# Editing a nanobody against a dienelactone hydrolase domain protein

The target, a dienelactone hydrolase domain-containing protein from the Terrabacteria group: MQHTAKVAVMGYCMGGALTVLAAVHVSELDAAVCWYGVPPEAAGDTSTIAIPFQGHFALNDAFFPIDQADALEAKLEAGNVTYECYRYEAQHAFGNENNDIYDPVATQQAWERSLAFLSTHLLANPTANP

The starting binder, a 121-residue nanobody (VHH): QVQLVETGGGSVQAGDSLTLSCAASERTFDIYAMGWYRQVPGKEREPVAALVLFFDMENYADSVEGRFTISRDNAKNTMYLRMSSLKPEDTAVYYCAALSEELGDDEYMYWGQGTQVTVSS

A model of the two together, with the target as the first chain:
């Protein structure tokens, strides 16, 4: 019998930052994938995240500088969160093909990693009653 | 649709100050982040400063921190970059950029046409 009740959240840019906050505050989620967004630390304690988290961050991001992703990862580590964080030689919103700064190589990598992560955590049943 | 127009560029001497302006034309448009990039010919655009309005965050590139200040006047729908203690290496075309919450396109980055800043030693 397959379990089909698992729910993930995924977001980009501002939606990425809100995805991180959802992982902190919304108990109904089973996984989160964030692309190039980091909320301010005061908005939520990311060390308390209790679901698998995957982040994709741009090294040259003007809106969410990489130091903020570094701080986020340090909090995930301190909380023993199950996480993956990837960094790309790219700029903010590198995943939108309509942007001048679109990076198709980084985008393909991030998508492949996002899909593999979601497949692992949405098709798995790590507990009998999450 | 958003149109961004930069003004205020020009030629100045090292040590001078200059203020750039970026006016957004769309009044019904909810901009949630705005920023400045710069580009030297033959190189990629690089970030300079940004405002993430939703979180009330100001961010600066290391090379300009302490010298440049970004601000916004919501009444005029205009963003500013106050550049002080200018150096020859600040010479570039400066572009403003905006992120807006339009249906189906909330990560789309709108760009201005650019304004030249030239700093002589």
């Amino acid at each position: 019998m397959q379990h089909t009740a698992k729910v993930a959240v995924m977001g980009y840019c501002m939606g990425g930052a809100l995805t991180v906050l959802a992982a902190v505050h919304v108990s109904e989620l089973d996984a989160a994938v964030c692309w190039y967004g980091v909320p301010p630390e005061a908005a939520g304690d990311t060390s308390t995240i209790a679901i698998p988290f995957q982040g994709h961050f741009a090294l040259n991001d003007a809106f969410f500088p990489i130091d903020q992703a570094d701080a986020l990862e340090a909090k995930l580590e301190a909380g023993n969160v199950t996480y993956e964080c990837y960094r790309y030689e790219a700029q903010h919103a590198f995943g939108n093909e309509n942007n001048d700064i679109y990076d198709p190589v980084a985008t393909q990598q991030a998508w492949e990693r996002s899909l593999a992560f979601l497949s692992t955590h949405l098709l798995a049943n790590p507990t009998a009653n999450p | 649709q958003v149109q961004l127009v930069e003004t205020g560029g020009g030629s100045v001497q090292a040590g001078d100050s200059l203020t750039l302006s970026c006016a957004a034309s769309e009044r019904t448009f909810d901009i949630y982040a705005m920023g400045w990039y710069r580009q030297v010919p033959g190189k990629e655009r690089e970030p300079v400063a940004a405002l993430v309005l939703f979180f009330d965050m100001e961010n600066y590139a290391d090379s300009v921190e302490g010298r440049f200040t970004i601000s916004r006047d919501n009444a005029k729908n205009t963003m500013y970059l106050r550049m002080s203690s200018l150096k020859p290496e600040d010479t570039a075309v400066y572009y403003c950029a905006a992120l807006s919450e339009e249906l189906g396109d909330d990560e789309y980055m709108y760009w201005g046409q650019g304004t030249q800043v030239t700093v002589s030693s």

The site spans the target's loop residues A62 to P65, a largely hydrophobic patch around M14 and P40, and a more polar stretch from Q91 to I101. Numbering is sequential along each chain and follows no antibody scheme. All structures and binding outcomes here are computed predictions, with nothing measured in an assay. Each mutant is compared with its parent, the best design so far.

## CDR1 and CDR2

The first mutant carries Y32E, replacing a CDR1 tyrosine that rests against the target's C13 and M14. Predicted target engagement is comparable to the parent's, and the edit is not kept. E32 touches only M14, which gains contact with the binder's V52 but loses F54 and F55. The backbone hydrogen bond from binder R45 to target Q91 also goes, all at no clear net cost.

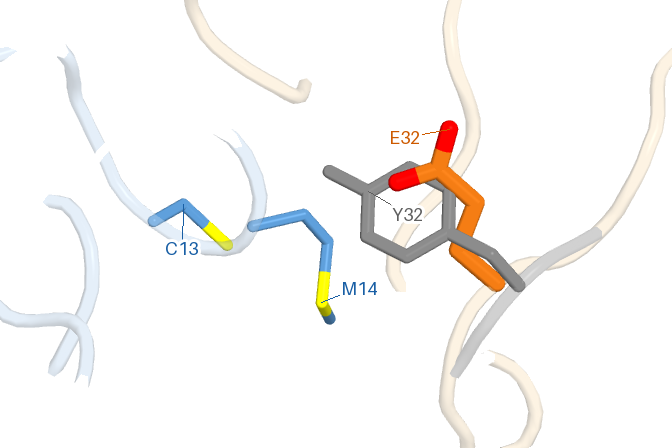
Y32E beside the target's C13 and M14, with the old side chain gray, the new one orange and target residues blue. Throughout, dashed lines are the polar contacts of just the one model drawn; a bond that most other predictions lack is treated as absent in the text.

M57R changes a CDR2 methionine that lies against the target's P40. The M57R form is predicted to perform better than the parent and takes its place. R57 hydrogen bonds to the target's Q68 and V38 backbone, while binder V52 loses target F64. Arginine probably helps by combining a long reach with donor groups that methionine lacks.

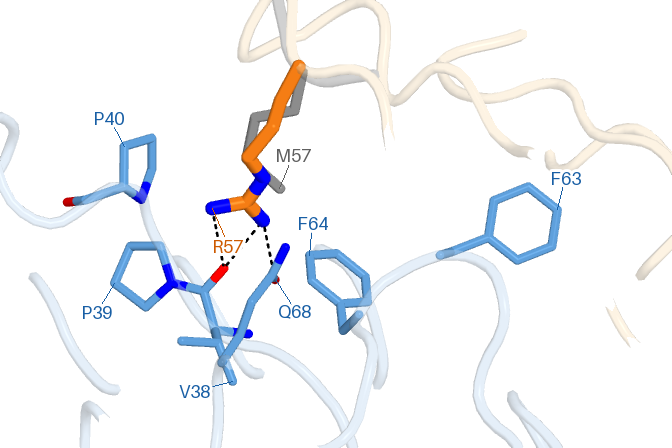
M57R with the target's V38, P40 and Q68.

R57P then replaces that arginine, the partner of the target's V38 and Q68. Predicted binding deteriorates sharply versus the parent. P57 makes no lasting contact, and binder F54 comes off target M14. Proline cannot donate hydrogen bonds, and its ring may also distort CDR2.

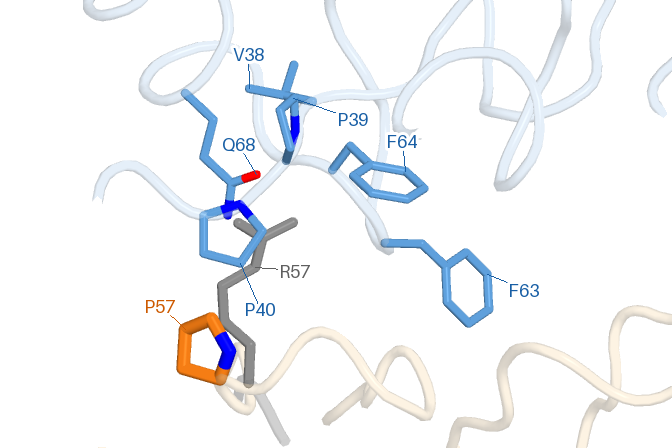
R57P with the target's V38, P40 and Q68.

N59L edits a CDR2 asparagine that touches the target's P65 and hydrogen bonds to its Q68 and F63 backbone. The predicted effect is greatly reduced engagement relative to the parent. L59 sits against F63 and P65 without those bonds, and binder R57 loses its bond to target V38. Leucine is close to asparagine in size, so the missing amide is the likely cause.

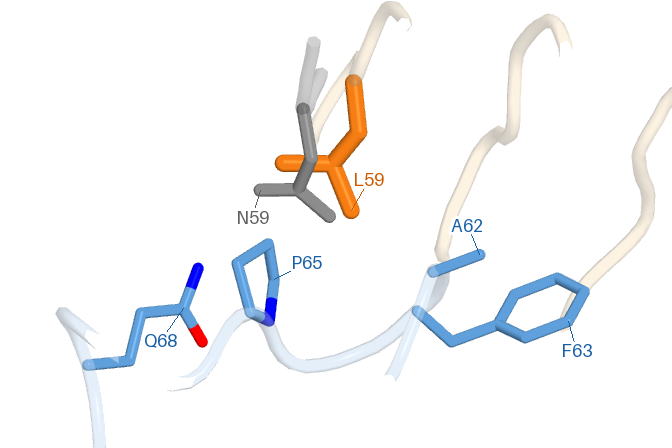
N59L near the target's F63, P65 and Q68.

N59Y puts an aromatic ring in place of the same hydrogen-bonding asparagine. Against the target, this form is expected to perform worse than the parent. Y59 contacts the target's F63, P65 and Q68 but bonds to none, and binder R57 loses its bonds to V38 and Q68. The ring seems to disrupt a polar network that the compact amide supports.

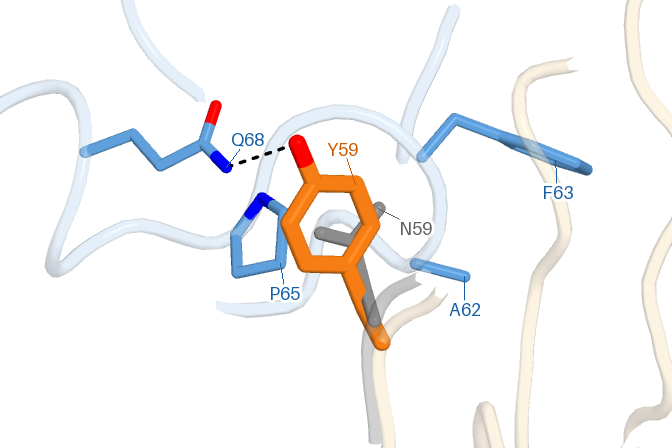
N59Y near the target's F63, P65 and Q68.

Y32L returns to the CDR1 tyrosine on the target's C13 and M14. Modelled binding weakens versus the parent. L32 keeps only M14. Binder V52 again replaces F54 and F55 on that methionine, and F54 now meets target L18. Y32E causes a similar rearrangement without a penalty, though in another parent, so these contacts do not fully explain the drop.

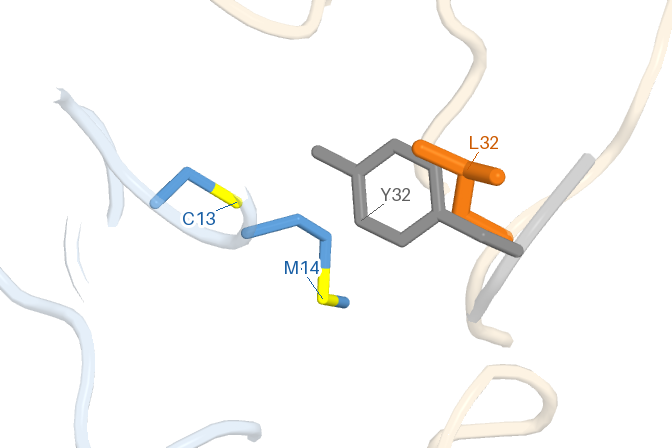
Y32L beside the target's C13 and M14.

## CDR3 and the polar stretch

E107L replaces a CDR3 glutamate that, in this parent, touches the target's Y12, C13, Y36 and N96. It also hydrogen bonds to Y36 and, through its backbone, to N99. Computed engagement falls far below the parent's. L107 retains only C13 and makes a backbone bond to N96 instead, while binder Y32 loses C13. This spot probably favors a side chain that can accept a hydrogen bond.

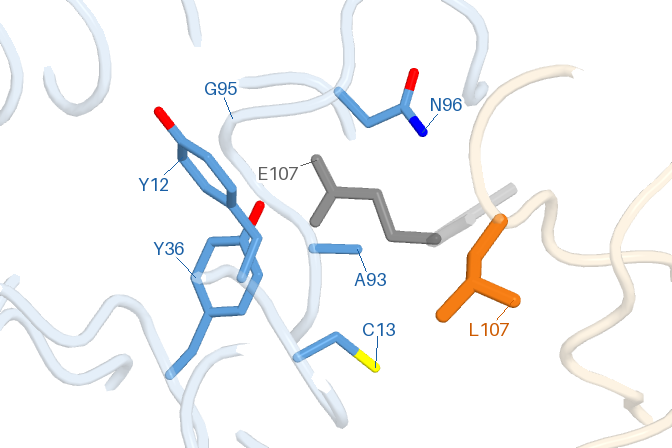
E107L among the target's Y12, C13, Y36 and N96.

L99F enlarges a CDR3 leucine that sits against the target's F63 and H92. The L99F form is predicted to do worse than the parent. F99 adds the target's A93 and I101, but binder Y37 loses target A62, and the backbone bonds from binder R45 and E107 disappear. The larger ring may gain local contact by pushing the rest of the nanobody out of place.

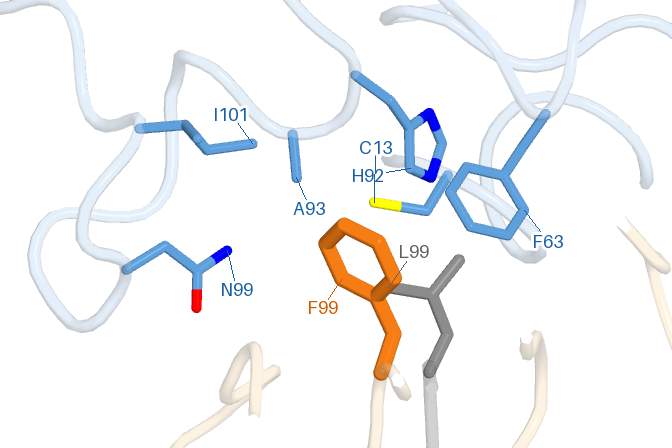
L99F with the target's F63, H92, A93 and I101.

Y108E swaps out the CDR3 tyrosine that leans on the target's N98. Predicted binding declines versus the parent. E108 finds no stable partner, and the neighboring E107 loses its backbone bond to target N99. The ring plausibly holds this part of the loop against the target.

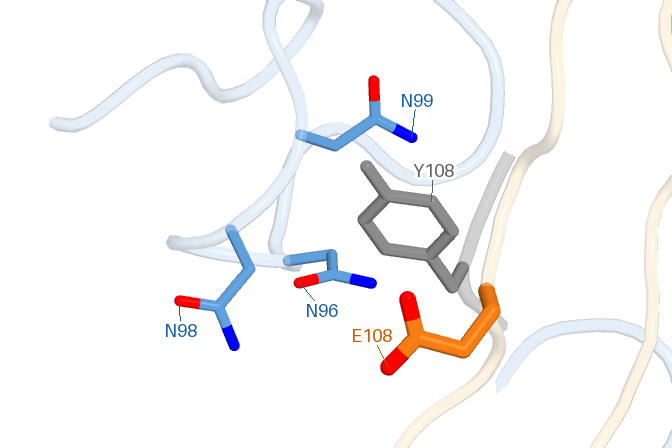
Y108E near the target's N96, N98 and N99.

Y108Q replaces the same tyrosine on N98 with a neutral amide. The modelled effect is reduced engagement relative to the parent. Q108 only grazes N98, the E107 backbone bond goes again, and the binder's Y37 and R45 lose contacts too. Since both replacements fall short, loss of the ring is a likelier cause than charge.

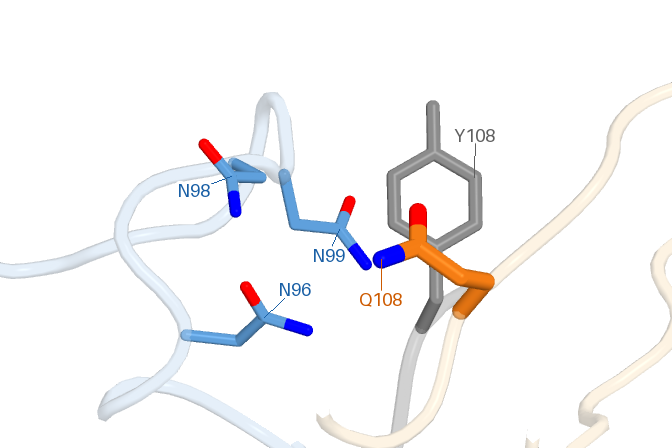
Y108Q near the target's N96, N98 and N99.

## The surface facing the target's A62 and F63

G35N adds a side chain to a CDR1 glycine that just brushes the target's F63. This form is predicted to perform far worse than the parent. No reliable bound arrangement emerges, so there are no new contacts to read. Glycine may be leaving room that the F63 ring needs.

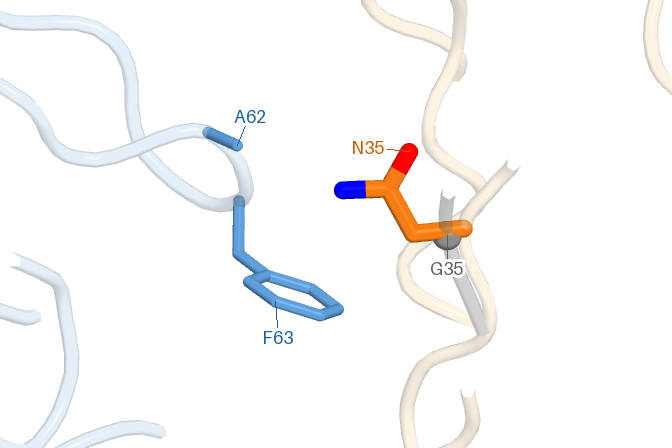
G35N with the target's A62 and F63.

A50Y changes a CDR2 alanine tucked against the target's A62 and F63. Expected binding drops steeply versus the parent, and again the nanobody cannot be placed with confidence. Tyrosine is probably too bulky for such a close approach.

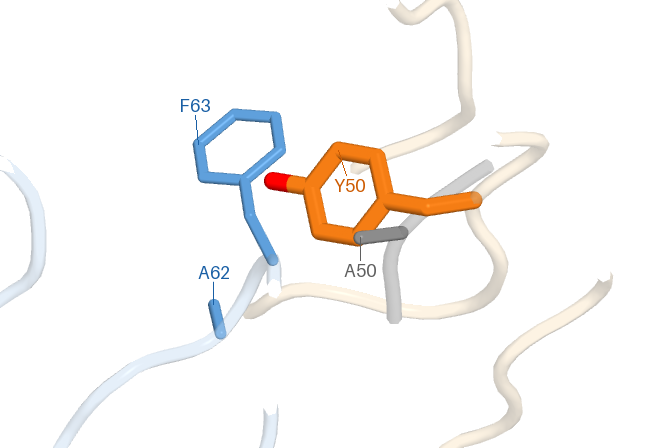
A50Y with the target's A62 and F63.

## CDR2 around the target's P39 and P40

R57Y revisits the arginine bonded to the target's Q68 and V38 backbone. Predicted engagement is lower than the parent's. Y57 keeps the V38 bond and lies against the target's P40, F64 and Q68, but no longer hydrogen bonds to Q68. Extra packing apparently cannot replace arginine's polar bridge.

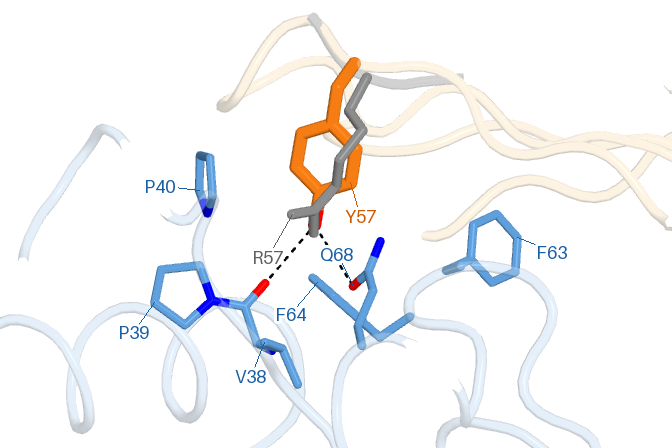
R57Y with the target's V38, P40, F64 and Q68.

F55W enlarges a CDR2 phenylalanine that contacts the target's M14, A17, P39, P40 and F64. Against the target, the F55W form is predicted to outperform the parent, so the edit is carried forward alongside M57R. W55 keeps all of those partners except F64, and binder R57 gains contact with P40. The broader indole may fit this hydrophobic patch better and help seat the arginine.

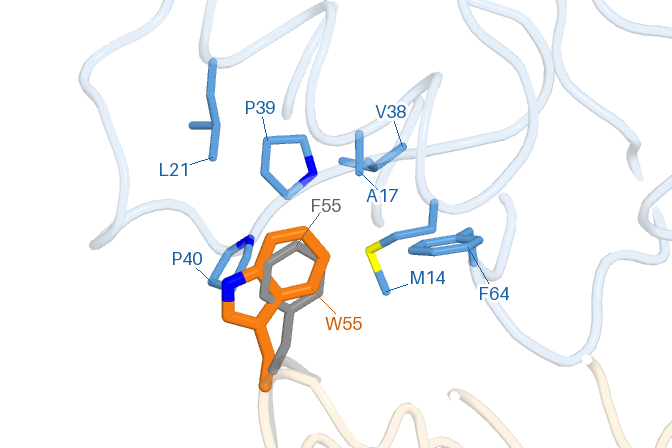
F55W among the target's M14, A17, P39, P40 and F64.

## CDR1 and the middle of CDR3

Y32D puts a short acidic residue in place of the tyrosine on the target's C13 and M14. Computed binding deteriorates versus the new parent. D32 touches only M14. Every replacement tried here loses C13, including the tolerated Y32E, so that loss alone cannot explain the result.

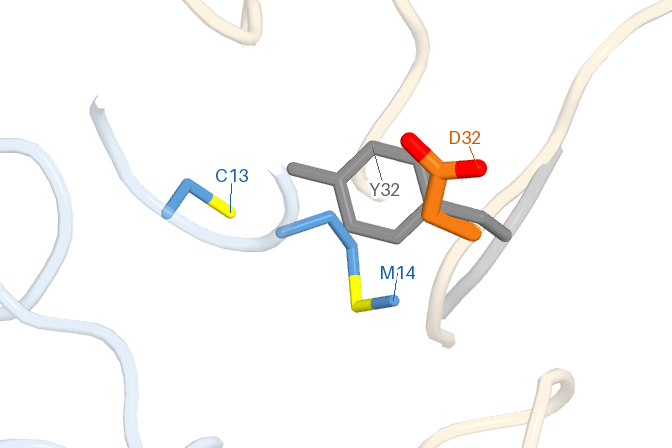
Y32D beside the target's C13 and M14.

S100L changes a CDR3 serine with no persistent target contact. The predicted effect is weaker engagement than the parent's. L100 finds no partner either, and binder Y37 loses target A62. Any cause is presumably indirect, perhaps a change in loop shape.

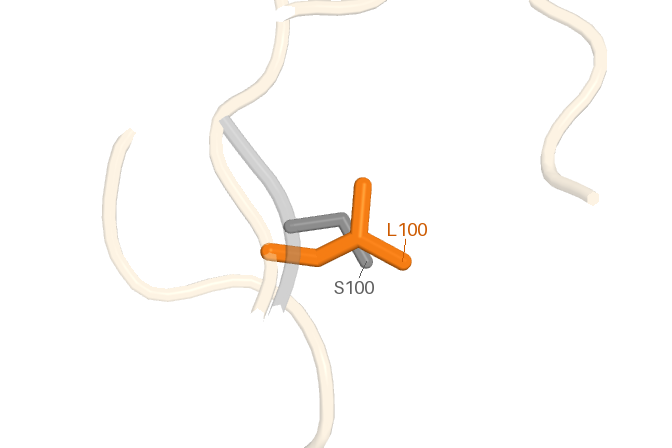
S100L, with no target residue near enough to draw.

D105G removes a CDR3 aspartate side chain that only skims the target's N98. The D105G form is expected to fare worse than the parent. G105 has no regular contact, and binder Y37 again loses target A62. The contacts explain little, though glycine may make the loop too flexible.

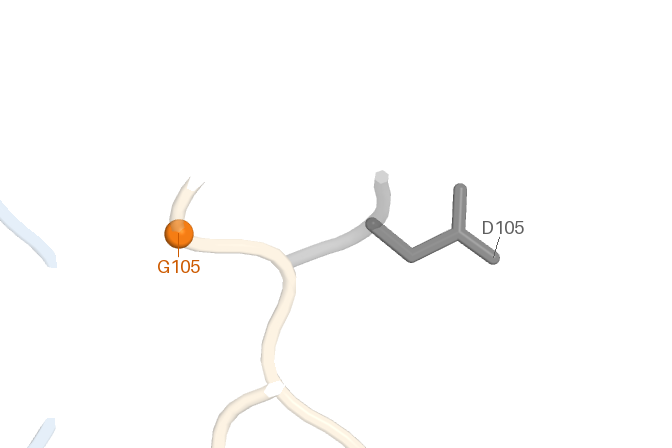
D105G, with the old binder laid onto the new pose and no target residue near enough to draw.

## What this target wants from a binder

The best design overall carries M57R and F55W: QVQLVETGGGSVQAGDSLTLSCAASERTFDIYAMGWYRQVPGKEREPVAALVLFWDRENYADSVEGRFTISRDNAKNTMYLRMSSLKPEDTAVYYCAALSEELGDDEYMYWGQGTQVTVSS

It is predicted to bind better than the starting design, with moderate confidence in the modelled interface.

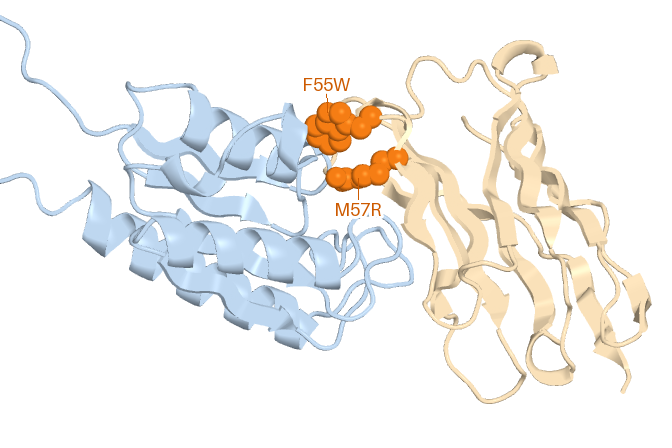
The whole final complex, with the target pale blue, the binder pale orange and the M57R and F55W side chains as orange spheres.

The predictions favor a snug hydrophobic cradle for the target's F63, formed by the binder's A33, Y37, A50, V52, L99 and M109. Small residues suit positions 35 and 50, and leucine suits 99 better than phenylalanine. Extra bulk pays at binder position 55, where tryptophan covers the target's M14, A17, P39 and P40.

Beside that core, they favor hydrogen-bonding side chains: R57 links the target's V38 backbone to Q68, and N59 links its F63 backbone to Q68. In CDR3 they prefer tyrosine at 108 and glutamate over leucine at 107, although E107 touches only the target's C13 in the final model. Nothing tried improves on the binder's Y32.

The changes to avoid, on these predictions, are crowding the target's F63, trading hydrogen bonds for packing, and putting proline at binder position 57. Even the binder's S100 and D105, which make little or no contact, carry a predicted cost with the replacements tried.